Mutating a nanobody against DNA polymerase III subunit psi

The target is DNA polymerase III subunit psi from Shewanella: MNSYLHAMGITEWQPKSAQITEGLWLLSDNSAEVSLEHPLVQEVLKLLDVDSRDCQIASSDTAAKIASANVLWDMRAQAQTGRLRSQPLPMLCQSAQGKRDLWQQIWQLQVQQQQ

The starting nanobody, numbered sequentially along its chain, is: EVQLVESGGGLVQAGGSLGLSCSASGLTFSEYSYGWYRQAPGKQREFVARIYRLNITAYADTVKGRFTISRDNAKNTVYLQMNSLKPEDTAVYYCSSRRLGEDDYWGQGTLVTVSS

Predicted structure:
Amino acid sequence: MNSYLHAMGITEWQPKSAQITEGLWLLSDNSAEVSLEHPLVQEVLKLLDVDSRDCQIASSDTAAKIASANVLWDMRAQAQTGRLRSQPLPMLCQSAQGKRDLWQQIWQLQVQQQQ
Amino acid sequence: EVQLVESGGGLVQAGGSLGLSCSASGLTFSEYSYGWYRQAPGKQREFVARIYRLNITAYADTVKGRFTISRDNAKNTVYLQMNSLKPEDTAVYYCSSRRLGEDDYWGQGTLVTVSS
Repeated sequence: MNSYLHAMGITEWQPKSAQITEGLWLLSDNSAEVSLEHPLVQEVLKLLDVDSRDCQIASSDTAAKIASANVLWDMRAQAQTGRLRSQPLPMLCQSAQGKRDLWQQIWQLQVQQQQ
Repeated sequence: EVQLVESGGGLVQAGGSLGLSCSASGLTFSEYSYGWYRQAPGKQREFVARIYRLNITAYADTVKGRFTISRDNAKNTVYLQMNSLKPEDTAVYYCSSRRLGEDDYWGQGTLVTVSS
């Protein structure tokens, strides 16, 4: 433990995954509905070959400030941004069609990479 | 032994452009994501951009719209195209490689100086 650095409170430079500045964002109307530990989120990140340490979740005013180029997956009901788009996570979990549509988007990214 | 070697740094006037390259060896290039980080004198190293295996990209807010990261798996090379350069972009630029479950690898850096 770096007690001296913790007493200073500001100079401990070792970013944790919760403090990452890398700009991959998951958007939701209600951030309580989305977790990086959620099984479906984990499955999507695995298929994209994206480390969850690089991801953050945003909703409300924070989501409005995020450039669309940094939005990985938009799960807002009315959103039109992101590399991936789907309905809100609780509804997606109950929707075979919603999941198929999402898998097709992922598959297209994978096909583009194989070229 | 994994090696990441940055090149392309130099002196450039504000408003100008510069392209950086990172050559990777000793790894299976296509299995990694690659990032650019920079460190200005007296400051902490900061994230600039990262490119993932499926060509998903992410950028720091300070460089969005000006910098573009890309990769060429056939040449084992990652690029950072820097446009509309500002004196604040002056730093040593480092290439990093990452694969899940492994420590990051780092290059030794290339200096970029942007004069006003």

All structures and changes in binding here are computer predictions, not lab measurements.

What happens if the binder's Ala58 becomes Tyr? This small residue in CDR2, the second binding loop, rests against the target's Gly23 and Leu24.

Prediction: The design ranks lower than the starting nanobody, which remains the current lead. There is no reliable model of the mutant complex, but a large ring may not fit where alanine lies so close to the target.

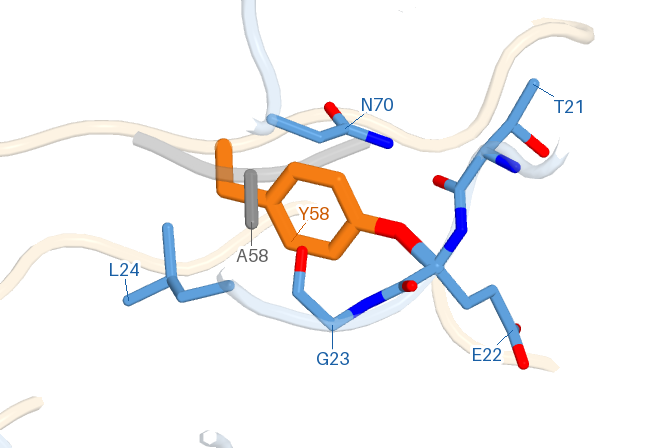
Ala58 to Tyr near the target's Gly23 and Leu24, with the old side chain in gray, the new one in orange and target residues in blue. The close-ups each come from a single predicted structure, whose polar contacts are dashed; only those that persist from model to model count as bonds in the text.

How does Tyr52 to Val fare? In CDR2, the tyrosine lies against the target's Leu24, Val50 and Asp54, and hydrogen bonds to that aspartate.

Prediction: Valine ranks lower and is not kept. Its contacts are uncertain. Although it is hydrophobic, its short, branched side chain probably cannot cover the surface that the ring spans.

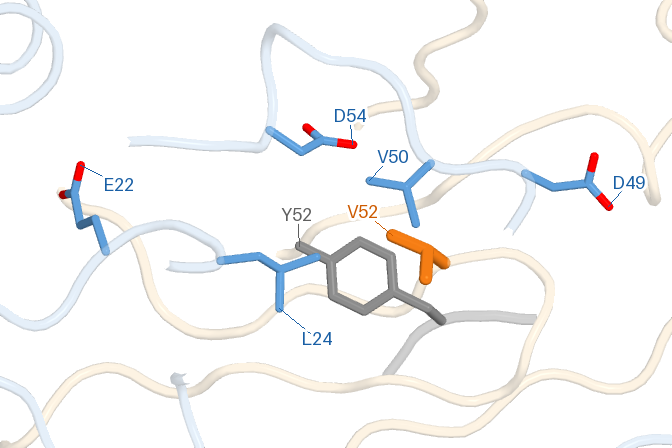
Tyr52 to Val, with the target's Leu24, Val50 and Asp54.

What about Arg53 to Tyr, next door in the binder? This arginine forms a salt bridge with the target's Asp49 and a backbone hydrogen bond with its Gln113.

Prediction: The current lead stays, as this design ranks lower and cannot be placed on the target with confidence. Tyrosine has no positive charge, so losing the pairing with Asp49 is a likely cost.

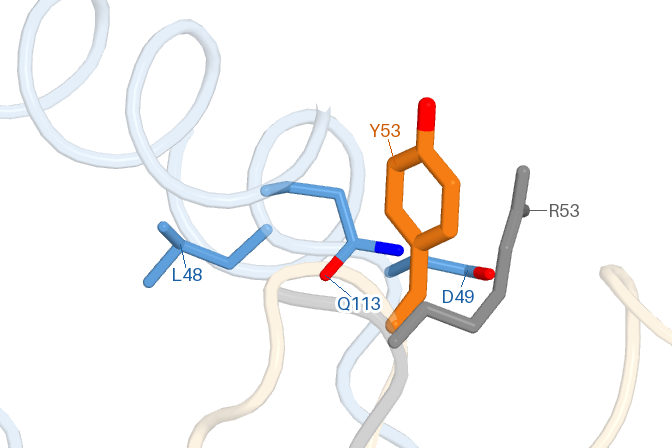
The binder's Arg53 to Tyr, with the target's Leu48, Asp49 and Gln113.

What does Tyr59 to Arg do? This CDR2 residue meets the target's Asn70 through a backbone hydrogen bond.

Prediction: The design ranks about the same and is not carried forward. The bond survives, plausibly because it does not depend on the side chain. Elsewhere, the binder's Arg50 gains a salt bridge to the target's Asp54, while the binder's Ile56 and Arg98 reach the target's Leu24 and Asp51, respectively, with no net benefit.

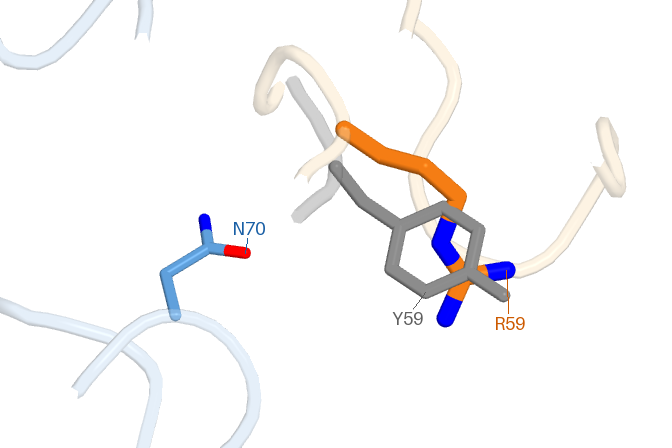
Tyr59 to Arg beside the target's Asn70.

How does the interface respond to Ile56 to Glu? The isoleucine, also in CDR2, sits against the target's Leu48 and Leu72.

Prediction: It ranks far lower, leaving the current lead in place. No dependable structure emerges, but the chemistry suggests a reason. A carboxylate gives up favorable interactions with water when it is buried, and leucine side chains offer nothing in exchange.

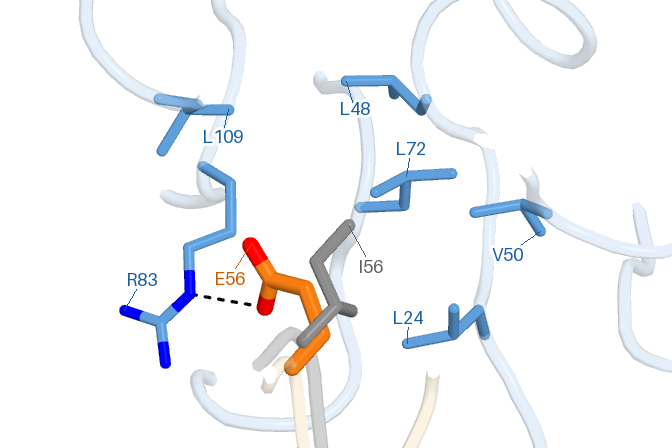
Ile56 to Glu among the target's Leu24, Leu48, Leu72 and Arg83.

And Leu54 to Glu? This CDR2 leucine touches the target's Leu48, Gln110 and Gln113, a mix of nonpolar and polar helix residues.

Prediction: This design also ranks far lower and is dropped, with its position on the target uncertain. The site may prefer a broad nonpolar surface, and the target's nearby Asp49 could repel an added negative charge.

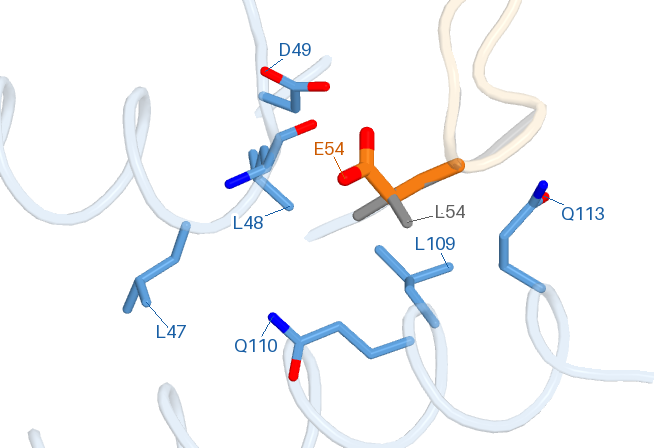
Leu54 to Glu, overlaid on the earlier design's pose, with the target's Leu48, Asp49, Gln110 and Gln113.

What comes of Tyr52 to Phe? The mutation keeps the ring that lies on the target's Leu24, Val50 and Asp54, and removes the hydroxyl from a residue that hydrogen bonds to Asp54.

Prediction: Phenylalanine ranks higher, and this design becomes the current lead. The ring keeps its neighbors without the hydrogen bond, and the binder shifts. Its Arg50 gains a salt bridge to the target's Asp54, and its Arg98 meets the target's Asp51. The binder's Ile56 trades the target's Leu48 for Leu24, while its Leu54 leaves the target's Gln110. The ring seems to be what matters, and removing the hydroxyl may free Asp54 to pair with arginine.

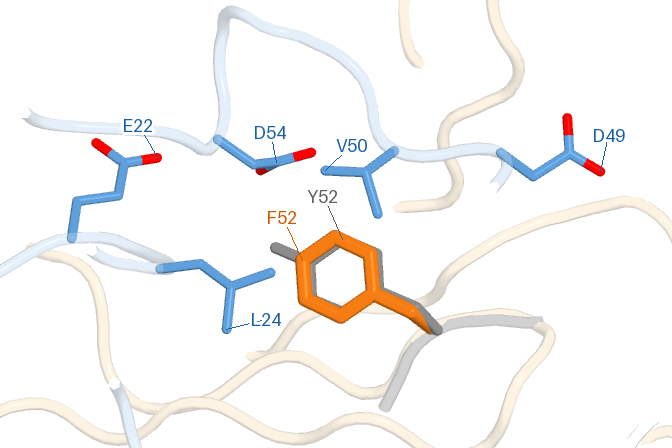
Tyr52 to Phe, with the target's Leu24, Val50 and Asp54.

Where does Asp104 to Asn land? In the current lead, this aspartate in CDR3, the third binding loop, forms a salt bridge with the target's Arg53.

Prediction: It ranks far lower, so aspartate stays. The mutant complex is too uncertain to read contacts from. Since asparagine has nearly the same shape but no charge, the result points to the salt bridge as important.

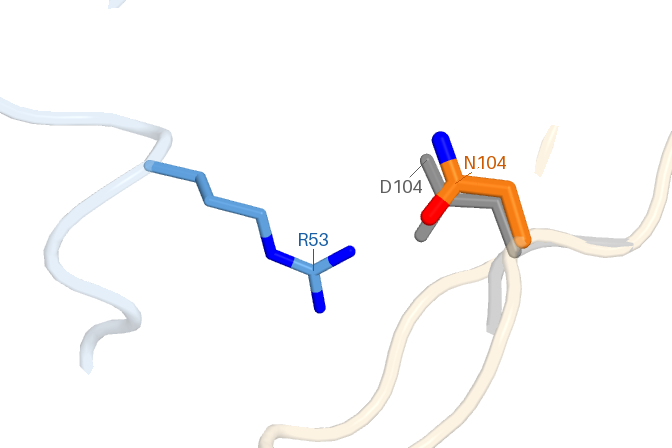
Asp104 to Asn, overlaid on the earlier design's pose, with the target's Arg53.

What is the effect of Leu100 to Arg? This CDR3 leucine only grazes the target's Asp51.

Prediction: The design ranks higher and takes over as the current lead, carrying Phe52 and Arg100. The arginine lies along the target's Lys46, Asp49, Val50 and Asp51 and hydrogen bonds to the backbone of Val50. The binder shifts, and its Leu54 regains the target's Gln110. A long, positive side chain probably suits this acidic loop, where it can donate a hydrogen bond that leucine's side chain cannot.

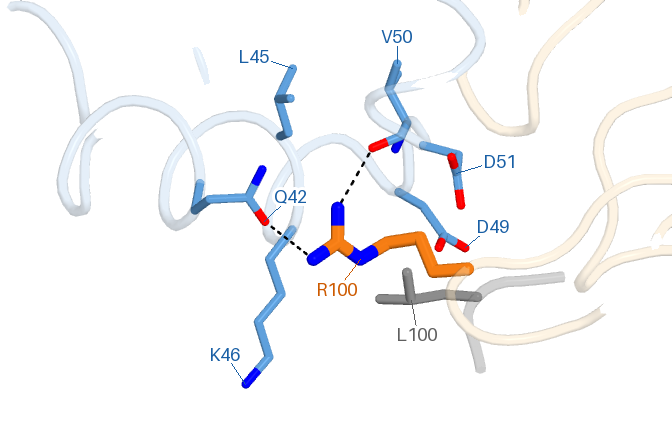
Leu100 to Arg, with the target's Lys46, Asp49, Val50 and Asp51.

How does Leu54 to Asn compare? It puts a neutral, polar group of similar size where the binder's leucine touches the target's Leu48, Gln110 and Gln113.

Prediction: Asparagine ranks lower and is set aside. It hydrogen bonds to the backbone of Leu48 and still touches Gln113, but no longer Gln110. The binder's Arg98 also loses its salt bridge with the target's Glu22 and its contact with Asp54. The new hydrogen bond apparently does not repay these losses.

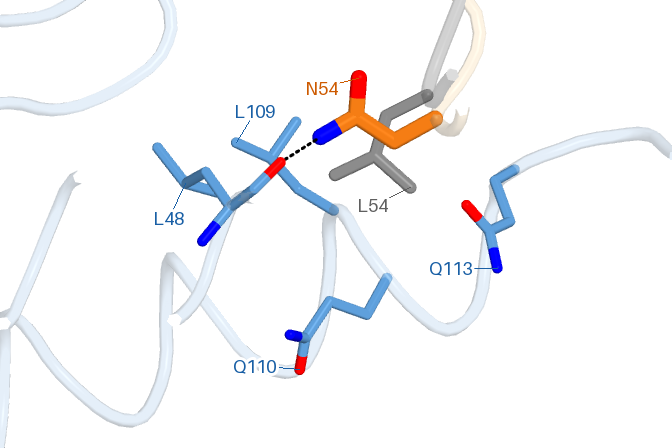
Leu54 to Asn, with the target's Leu48, Gln110 and Gln113.

What about Leu54 to Ser? Here a small side chain with a hydroxyl replaces the same leucine beside the target's Leu48, Gln110 and Gln113.

Prediction: The design ranks far lower, and the current lead is unchanged. Serine makes only glancing contact with Leu48 and Gln113. It is probably too short to fill the space that leucine occupies.

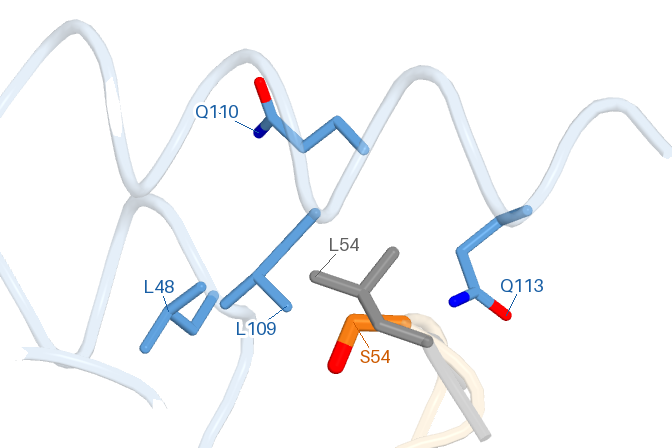
Leu54 to Ser, with the target's Leu48, Gln110 and Gln113.

What follows from Phe52 to Thr? The binder's phenylalanine rests on the target's Leu24, Val50 and Asp54, and threonine offers a methyl and a hydroxyl in its place.

Prediction: Threonine ranks lower, so Phe52 is retained. The new residue just brushes Leu24 and Val50, and the binder moves, bringing its Arg50 against the target's Asp54. As with valine, a short side chain seems a poor substitute for an aromatic ring.

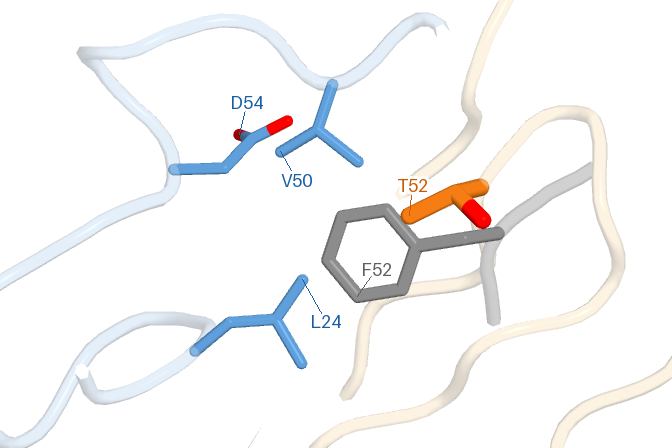
Phe52 to Thr, with the target's Leu24, Val50 and Asp54.

How does Tyr59 to His turn out? The binder's tyrosine still makes its backbone hydrogen bond with the target's Asn70.

Prediction: The design ranks roughly level with the current lead, which stays. Histidine preserves the bond, while the binder's Ile56 loses a contact with the target's Arg83. Together with the arginine result, this suggests that position 59 contributes mainly through its backbone.

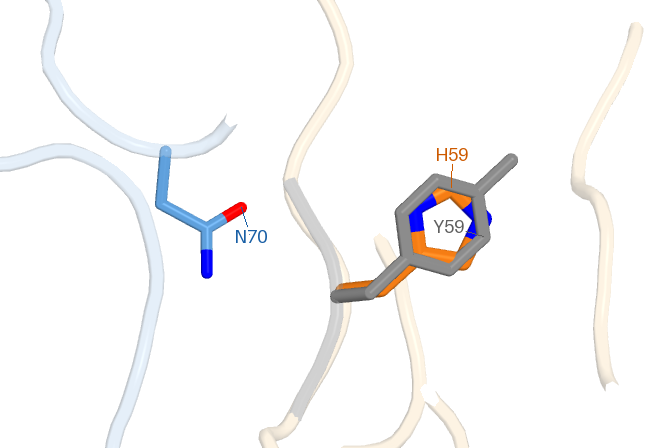
Tyr59 to His beside the target's Asn70.

What does Ile56 to Glu do now that Phe52 and Arg100 are present? In the current lead, the isoleucine touches the target's Leu24, Leu72 and positively charged Arg83.

Prediction: Once again it ranks far lower and is discarded. Glutamate forms a salt bridge with Arg83 but leaves both leucines. The binder shifts, so that its Phe52, Leu54 and Ala58 lose the target's Val50, Gln110 and Leu24, respectively. Phe52 picks up the target's Gly23, and the binder's Gly101 gains a backbone hydrogen bond to the target's Asp51. The added contacts seem unable to replace the lost hydrophobic packing.

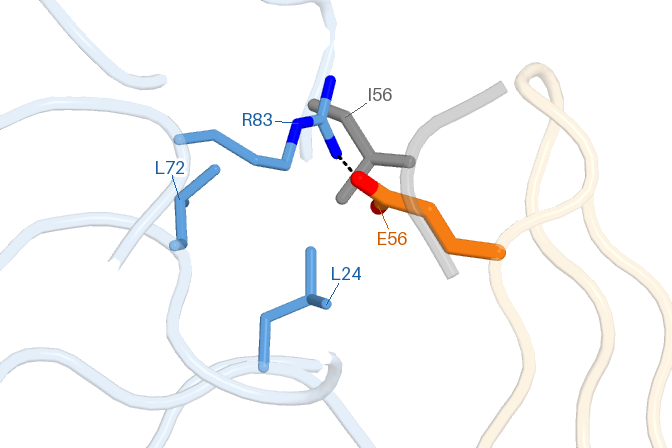
Ile56 to Glu, with the target's Leu24, Leu72 and Arg83.

What happens with Ala58 to Glu? The binder's alanine still sits against the target's Gly23 and Leu24.

Prediction: Alanine stays, because glutamate ranks far lower. The new residue touches the target's Glu22 and Gly23 and hydrogen bonds to the Gly23 backbone. The binder moves and gains contacts with the target's Leu109 and Asp51, but its Tyr37 and Tyr59 lose their hydrogen bonds to the target's Glu22 and Asn70, and its Phe52 comes off the target's Val50. Crowding would explain both this and the tyrosine result, and repulsion from Glu22 may add to it.

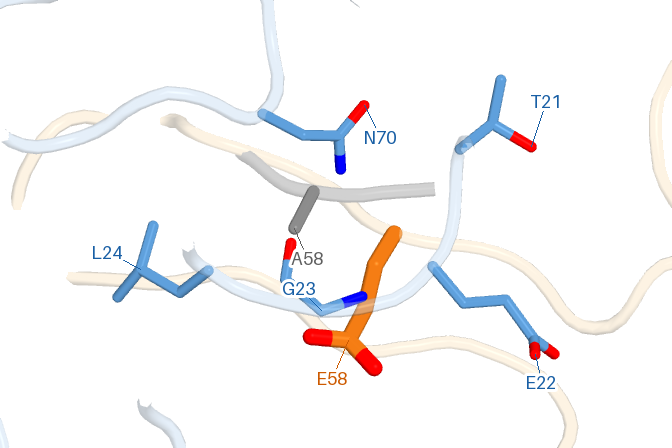
Ala58 to Glu, with the target's Glu22, Gly23, Leu24 and Asn70.

How about Asp103 to Pro? This CDR3 aspartate is in only faint contact with the target's Arg53, and proline removes its charge while restricting the backbone.

Prediction: The ranking is essentially unchanged, and the mutation is not kept. Proline's contact is similarly faint. The binder's Arg99 gains a backbone hydrogen bond to the target's Arg53, while its Arg100 loses the target's Asp49. Unlike neighboring Asp104, this aspartate makes no salt bridge, which may be why it is replaceable.

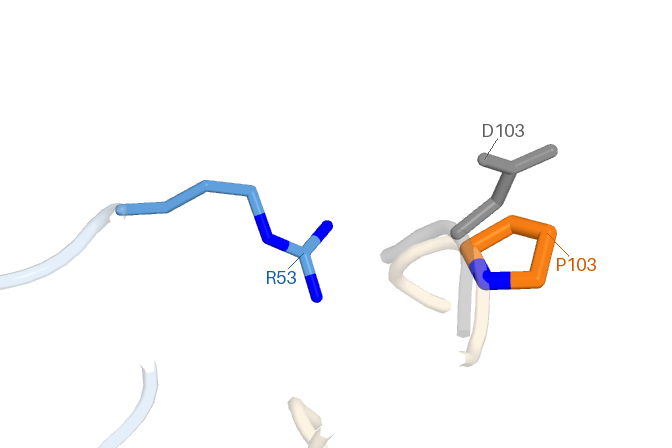
Asp103 to Pro beside the target's Arg53.

What does Leu54 to Tyr bring? It places an aromatic ring with a hydroxyl where the binder's leucine meets the target's Leu48, Gln110 and Gln113.

Prediction: Tyrosine ranks higher, making this design the current lead. It touches the same target residues, so its partners alone do not explain the gain. The binder shifts, its Ile56 regains the target's Leu48, and its Gly101 forms a backbone hydrogen bond to the target's Asp51. A broad, uncharged ring may cover this patch more fully than leucine, which would fit the poorer results with serine, asparagine and glutamate.

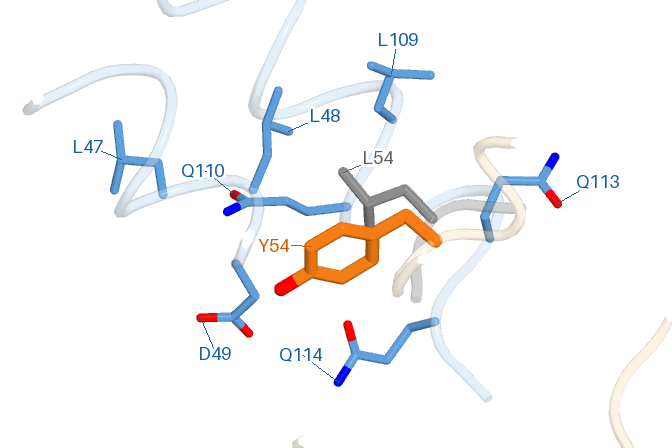
Leu54 to Tyr, with the target's Leu48, Gln110 and Gln113.

The best design overall combines Tyr52 to Phe, Leu100 to Arg and Leu54 to Tyr. It ranks far higher than the starting nanobody, and its interface is predicted with confidence. Its sequence is: EVQLVESGGGLVQAGGSLGLSCSASGLTFSEYSYGWYRQAPGKQREFVARIFRYNITAYADTVKGRFTISRDNAKNTVYLQMNSLKPEDTAVYYCSSRRRGEDDYWGQGTLVTVSS

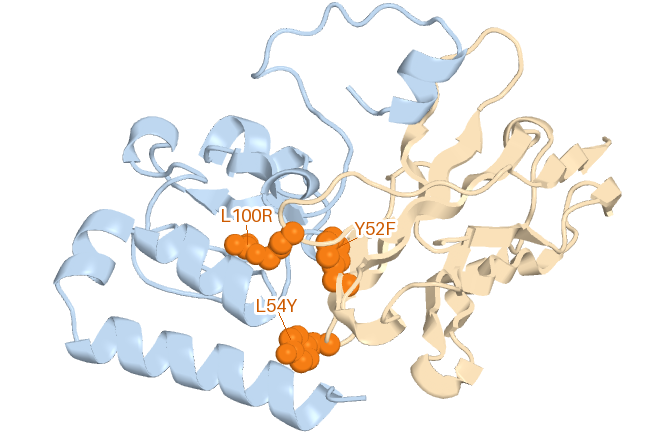
The final complex, with the target in pale blue, the binder in pale orange and the side chains that differ from the start as orange spheres.

Against this target, the predictions favor a largely hydrophobic center in CDR2. Binder position 52 prefers an aromatic ring over the target's Leu24 and Val50, with phenylalanine the best of those tried. Position 54 prefers a large, uncharged side chain such as tyrosine against the target's Leu48, Gln110 and Gln113. Position 56 appears to need a nonpolar residue among the target's leucines, although glutamate is the only alternative tested, and position 58 appears to need a small one beside the target's Gly23.

Around that center, the predictions favor complementary charges: arginines at binder positions 53 and 100 for the target's acidic loop from Asp49 to Asp51, and aspartate at 104 for the target's Arg53. The binder's Arg50 and Arg98 also pair with the target's Asp54 in the final model, and its framework residues Tyr37 and Phe47 meet the target's Glu22, though no mutation tests them. Binder positions 59 and 103 tolerate the replacements tried.

For predicted binding, the changes to avoid are glutamate at binder positions 54, 56 or 58, small side chains at 52 or 54, extra bulk at 58, and loss of charge at 53 or 104. In these models, a new hydrogen bond or salt bridge does not pay when it comes at the expense of CDR2's close nonpolar packing.